# Substitutions in a nanobody against a bacterial HNH domain-containing protein

The nanobody studied here covers a patch of a bacterial HNH domain-containing protein made of a loop and the helical surfaces beside it. The patch mixes hydrophobic side chains with serines and charged groups, and the nanobody meets it with CDR2, CDR3 and part of its framework.

Target sequence: MIPKVKRIRLKGVALKKLCEAVYDRDSGLCVNCSRFVEPGVKPHHEPLKSQGGQDRLEDMAMLCNDCHYLRHNAAEGVVIGQKVKAYLSTKYDHQE

Starting nanobody: EVQLQESGGGLVQAGGSLRLSCAASGRTISTYNMGWFRQAPGKEREFVAEIMWDGGSTYYADSVKGRFTISRDNAKNTVYLQMNSLKPEDTAVYYCAAWQEGIPDLIYWGQGTQVTVSS

Predicted complex (target, then binder):
């Protein structure tokens, strides 16, 4: 019997483990600019959480604070989001 | 396919200086971001400094800003860390690292060089 799957939002220990897994997958480097990202910085969601991004590896990637700011606040942010989505597609999405 | 070898570590008194070198082979580093990390016994590896391939922009951990300078010489396929005003808390094994734009899940590491700062 397959247990039910929860796909909404994580918190506590489960969220901490997910964030660590994202950090380790991305080698602690910003997916956009390749700068080192300090441990403890929360991963970026792509698509954005307001657009359906979920707490899971395939929707999350490390961005440094500067690139995360630009993703939300500048026209260049569209390109940053596209780059993150392309990167994640190479890891999880066989349709691309 | 990039091999990195650090050198220049050693024992130095607090307040002193050391210059670390990281020689690369296998591939030219001109398209690689380069960095220095360090690990003290019983602690996790921490970021020290990085220098970006495409414009030479440099970034430093707060604990070393103003004291350490990272630089690169692409002609010698080498990256440097000038460490001034050394403190006992700078004691660690220092590692050189290299990575390319767009491949964040692949970092090449050197073997490390020991830096010991005596009080």
């Amino acid at each position: 019997m397959i247990p039910k799957v929860k796909r909404i939002r994580l918190k506590g220990v489960a969220l901490k483990k997910l964030c660590e897994a994202v950090y380790d997958r991305d080698s602690g480097l910003c997916v956009n600019c390749s700068r080192f990202v300090e441990p403890g910085v929360k991963p970026h969601h792509e698509p954005l959480k307001s657009q359906g991004g979920q707490d899971r590896l395939e929707d999350m990637a490390m961005l440094c604070n500067d690139c995360h700011y630009l993703r939300h606040n500048a026209a260049e942010g569209v390109v940053i989001g596209q780059k993150v989505k392309a990167y994640l597609s190479t890891k999880y999405d066989h349709q691309e | 396919e990039v091999q990195l070898q650090e050198s220049g570590g050693g024992l130095v008194q607090a307040g002193g200086s050391l210059r670390l070198s990281c020689a690369a082979s296998g591939r030219t580093i001109s398209t690689y971001n380069m960095g220095w990390f360090r690990q003290a016994p019983g602690k996790e590896r921490e970021f020290v400094a990085e220098i970006m391939w495409d414009g030479g922009s440099t970034y430093y951990a707060d604990s070393v800003k103003g004291r350490f300078t990272i630089s690169r010489d692409n002609a010698k396929n080498t990256v440097y860390l000038q460490m001034n005003s050394l403190k006992p808390e700078d004691t660690a094994v220092y590692y050189c690292a290299a990575w390319q734009e767009g491949i964040p899940d692949l970092i090449y590491w050197g073997q490390g060089t020991q830096v010991t700062v005596s009080s």

All structures are models, and computation rather than experiment decides whether a substitution strengthens binding, weakens it or leaves it alone. Residues are numbered sequentially along each chain, without an antibody numbering scheme.

At the start, the nanobody's framework residues F37 and F47 rest against target F36. In CDR2, E50 forms a salt bridge with target R35, while M52 touches target S34 and R35. CDR3 reaches target S27, L29, V31, S34, K83, Y87 and K91. Each mutant is built from the running best and compared with it.

## Y59D

Y59, in CDR2, lies against target R35. With aspartate here, predicted affinity decreases sharply, and the model finds no reliable way to dock the nanobody. Although an acid might seem a natural partner for arginine, the ring probably supplies a broad contact surface that a short carboxylate cannot.

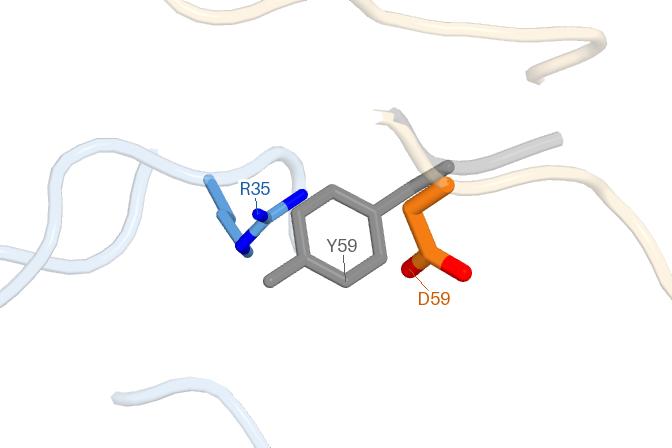
Y59D beside target R35, with the old side chain in gray, the new one in orange and target residues in blue. Each close-up shows one of several predicted models, with close polar atoms joined by dashes; the text goes by what most predictions agree on, which may be fewer bonds.

## M34V/G55D

Neither the nanobody's M34, in CDR1, nor G55, in CDR2, makes a lasting target contact. Predicted binding is improved, and this mutant becomes the running best. The new residues also stay off the target, but P104 in CDR3 gains a contact with target D26. The effect may be indirect, and neither substitution can be credited alone.

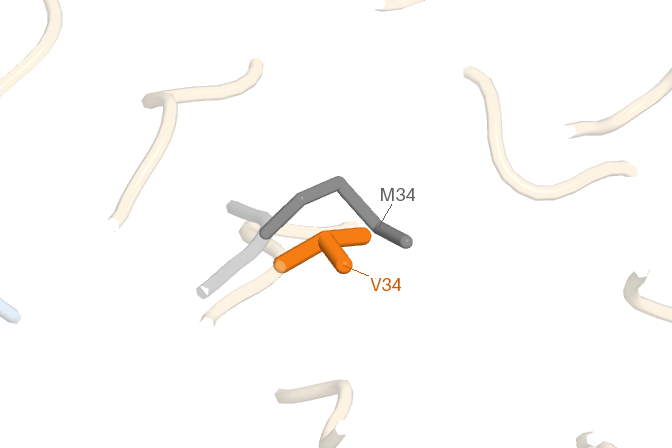
M34V, with no target residue near enough to draw.

## G102L

G102, in CDR3, only grazes target S34 and Y87. The leucine mutant is less likely to bind, by the model, and is set aside. L102 finds no stable partner, while P104 loses target D26 and V31, and D105 no longer rests against target K91. Glycine may permit a loop shape that seats these neighbours.

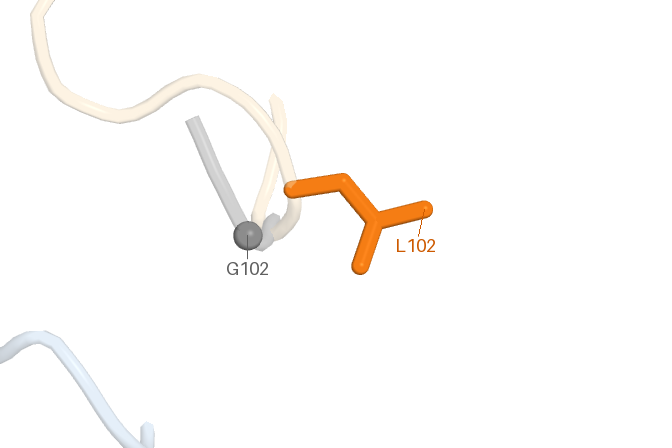
G102L, with no target residue within drawing range.

## E101D

E101, in CDR3, forms a salt bridge with target K83. Shortening it to aspartate increases predicted affinity, so E101D joins the running best. The salt bridge gives way to a hydrogen bond with target S34. A short side chain bonding to the nearby loop may be worth more than an ion pair between two long, flexible ones.

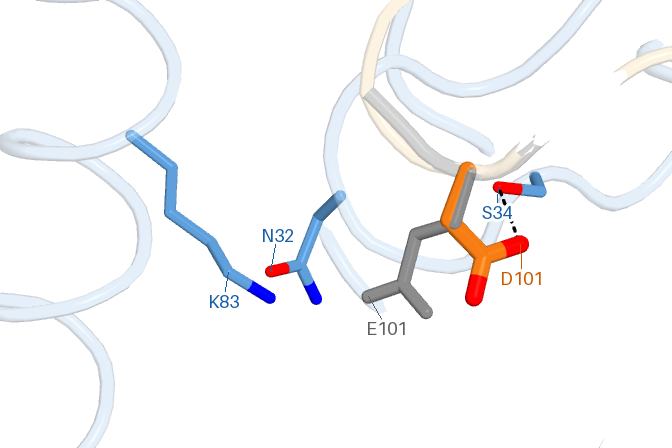
E101D with target N32, S34 and K83.

## I107P

I107, late in CDR3, sits against target S27 in the running best. Predicted binding is greatly reduced with proline, which is rejected. P107 still touches S27, but the nanobody shifts: I103 moves onto target D26, L29 and V31, while P104 loses target D26, V31 and Y87. Proline's constrained backbone probably pulls the loop out of position.

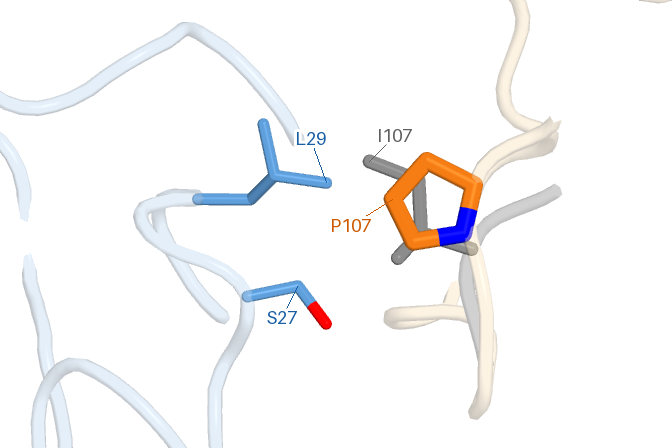
I107P with target S27 and L29.

## I107Y

Tyrosine now replaces the same isoleucine next to target S27. By the model, this mutant is far less likely to bind, and I107 stays. Y107 holds no consistent contact, P104 leaves target V31, and D105 stops resting against target K91. The large ring seems a poor fit where a compact, branched side chain helps support the loop.

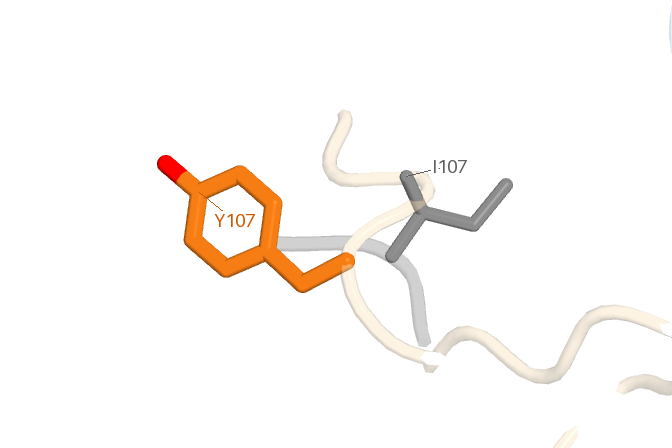
I107Y, with the old nanobody overlaid on the new pose and no target residue close enough to show.

## I103R

I103, in CDR3, has no persistent contact with the target. Arginine increases predicted affinity and is carried forward. R103 has no persistent contact either, so the contacts do not explain the gain. One possibility is that a charged side chain suits an exposed position better than a hydrophobic one.

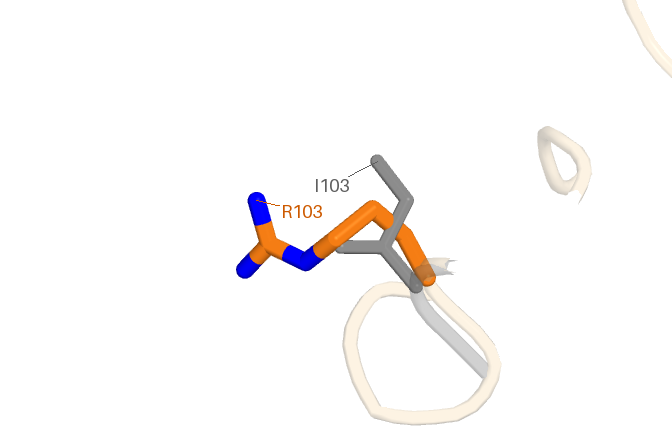
I103R, with no target residue near enough to appear.

## Y59F

This substitution removes the hydroxyl from the CDR2 tyrosine that lies against target R35. Predicted binding is essentially unchanged, and the running best keeps Y59. Phenylalanine makes the same contact, suggesting that the ring matters more than the hydroxyl.

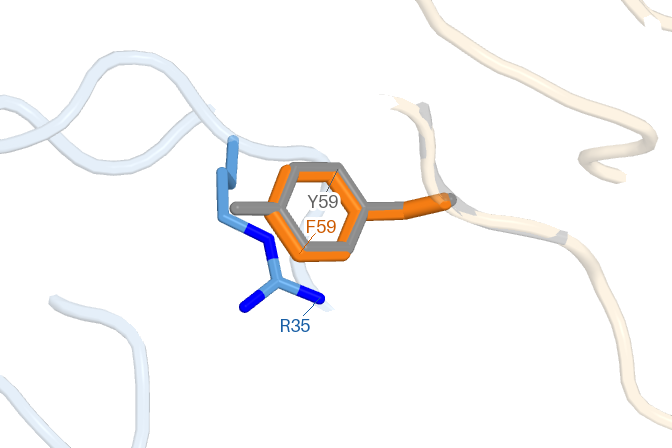
Y59F next to target R35.

## G102L/I107S

In CDR3, G102 brushes target S34 and Y87, and I107 touches target S27. Predicted affinity falls steeply, and the pair is discarded. L102 only skims target V31, S34 and K83, while S107 has no steady partner. P104 loses target V31, and both P104 and D105 lose target Y87. G102L was already unfavorable in an earlier background, and serine may remove further support from the loop, though it is never tested alone.

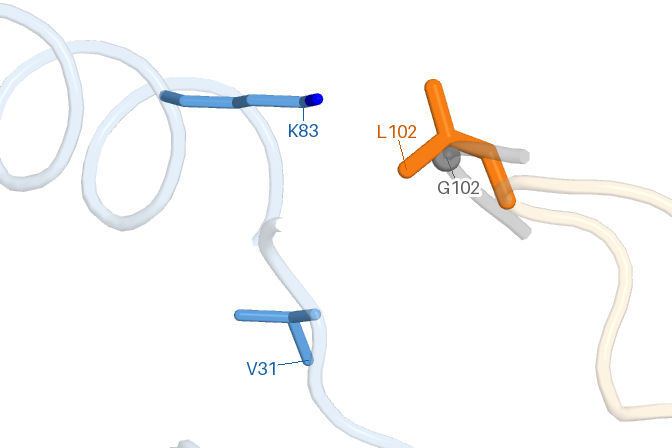
G102L in the double mutant, with target V31 and K83.

## Y59W

Here a larger ring replaces the tyrosine against target R35. The mutant is about as likely to bind as the running best, by the model, and is not adopted. W59 keeps the R35 contact, while nearby M52 loses target S34. There appears to be room for extra aromatic surface but no net reward for it.

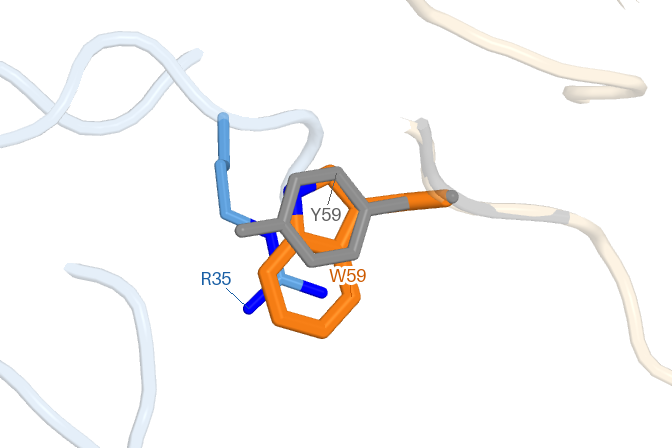
Y59W alongside target R35.

## Y59H/Q100P

Y59 contacts target R35, and Q100, in CDR3, lightly touches target S34. Predicted affinity holds roughly level, leaving the running best as it is. H59 both rests against R35 and hydrogen-bonds to it, and P100 still grazes S34. The G102 backbone gains a hydrogen bond to target S34, but R103 comes close to the like-charged target K91. These effects may cancel, and the two substitutions cannot be separated.

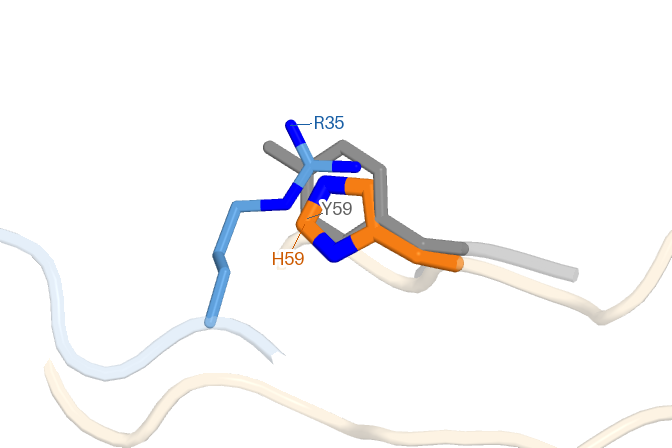
Y59H with target R35.

## D105P

D105, in CDR3, lies against target Y87 and K91 and forms a salt bridge with the lysine. Proline causes a large decrease in predicted affinity and is not kept. P105 takes over P104's contacts with target D26 and L29 and its backbone hydrogen bond to target S27. It also touches S27, and I107 gains target L29. The loop seems to slip by one residue, giving up the salt bridge.

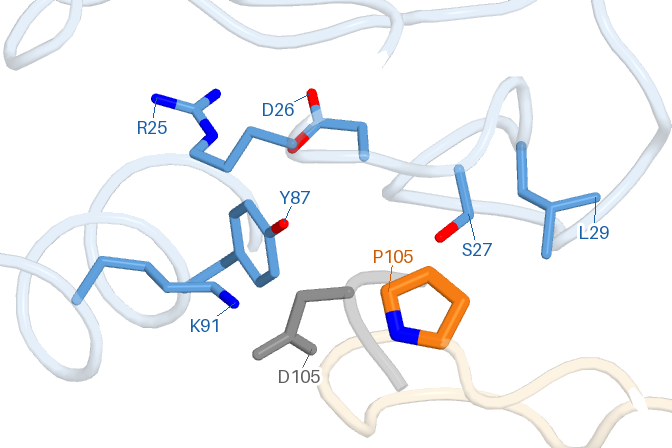
D105P among target R25, D26, S27, L29, Y87 and K91.

## P104L

P104, in CDR3, nestles among target D26, L29, V31 and Y87, and its backbone hydrogen-bonds to target S27. The model makes the leucine mutant much less likely to bind, so proline remains. L104 keeps the hydrogen bond and touches L29 and V31, but loses D26 and Y87. Although I107 gains target L29, D105 loses target Y87 and its salt bridge to target K91. Hydrophobicity alone seems insufficient: proline's compact, rigid ring probably both fits the site and orients D105.

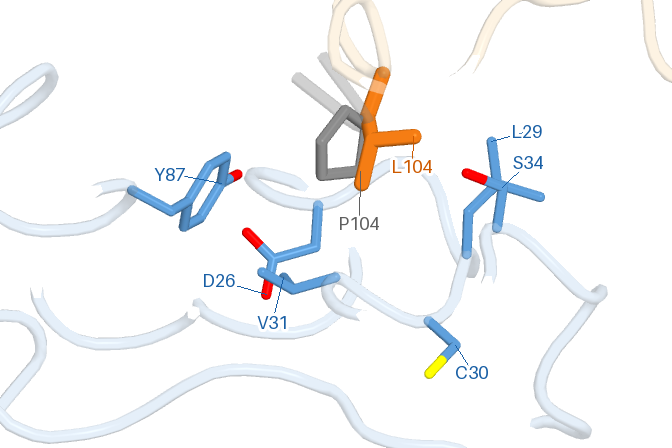
P104L with target D26, L29, C30, V31, S34 and Y87.

## L106I

L106, in CDR3, makes no regular target contact. With isoleucine, predicted binding stays about the same, and leucine is retained. I106 just reaches target S27, apparently too lightly to matter.

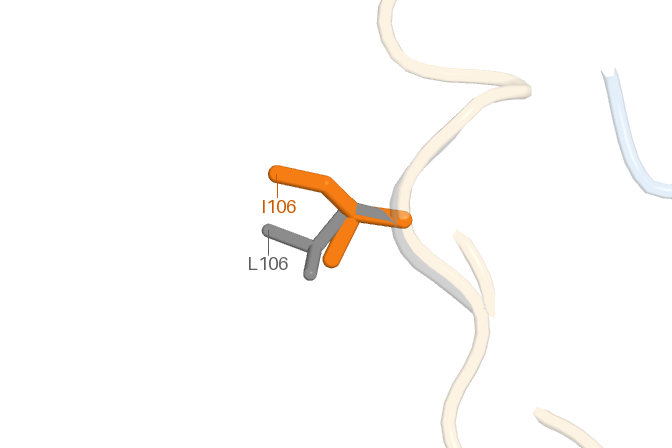
L106I, with no target residue close enough to draw.

## P104R/L106I

P104 contacts target D26, S27, L29, V31 and Y87, whereas L106 has no regular partner. Predicted binding is strongly reduced, and the mutant is dropped. R104 keeps target V31 and the backbone bond to target S27, and adds hydrogen bonds to the backbone of target C30 and V31. I106 has no lasting contact. As with P104L, D105 loses target Y87 and the K91 salt bridge. Since L106I alone is neutral, P104R is the likely cause, its new bonds failing to replace proline's fit.

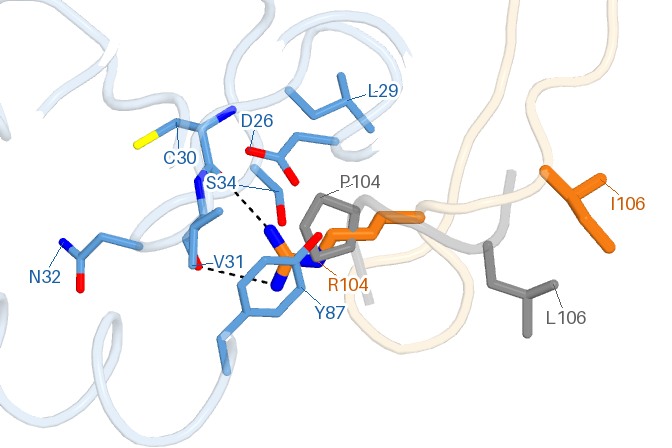
P104R/L106I with target D26, L29, C30, V31, N32, S34 and Y87.

## D105W

Tryptophan replaces the aspartate that touches target Y87 and pairs with target K91. Predicted affinity decreases greatly, and D105 is kept. W105 touches Y87 but not K91, and P104 loses target D26 and V31, although I107 gains target L29. Both replacements tried at 105 remove the charge and disturb P104, suggesting that the salt bridge helps hold the loop in place.

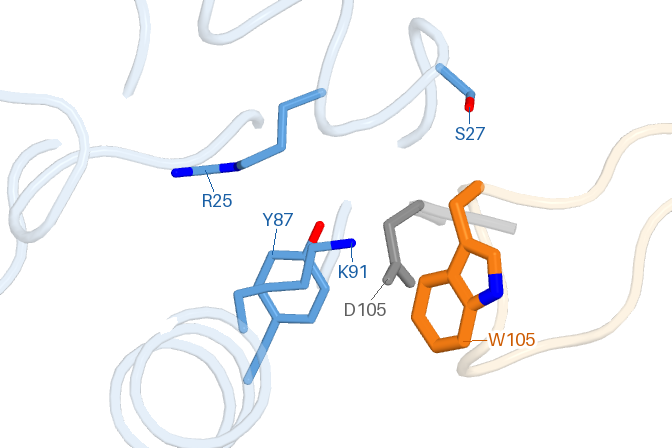
D105W with target R25, S27, Y87 and K91.

## The final design and what the target wants

The best design overall carries M34V/G55D/E101D/I103R. Its predicted binding is greatly improved over the start, and its interface is modelled with confidence.

Final nanobody: EVQLQESGGGLVQAGGSLRLSCAASGRTISTYNVGWFRQAPGKEREFVAEIMWDDGSTYYADSVKGRFTISRDNAKNTVYLQMNSLKPEDTAVYYCAAWQDGRPDLIYWGQGTQVTVSS

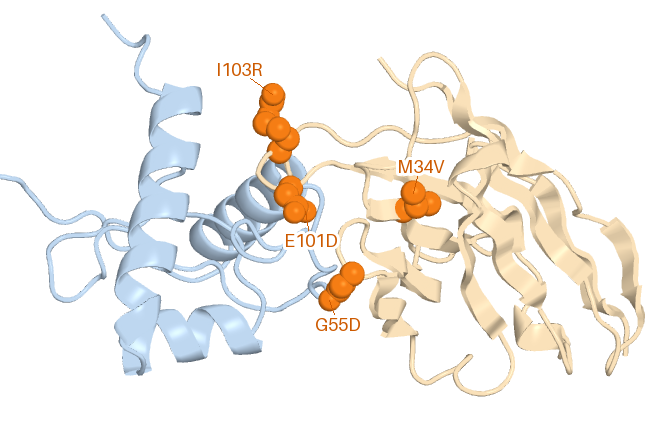
The final complex, with the target in pale blue, the nanobody in pale orange and side chains that differ from the start as orange spheres.

Around target R35, the predictions favor an aromatic ring at nanobody position 59. Tyrosine, phenylalanine and tryptophan fare similarly, as does histidine alongside Q100P, but aspartate does not. The final model also retains F37 and F47 against target F36, E50 paired with target R35, M52 beside target S34 and R35, and W99 on target L29, though none of these is varied.

In CDR3, the predictions favor a short acid at 101 to bond with target S34, glycine at 102, proline at 104 among target D26, L29, V31 and Y87, aspartate at 105 to pair with target K91, and isoleucine at 107 beside target S27. They argue against bulky replacements at 102, 104, 105 and 107, and against proline at 105 or 107. The predicted gains come from shortening the acid at 101 and from positions with no steady target contact, all with the P104 and D105 anchors left intact.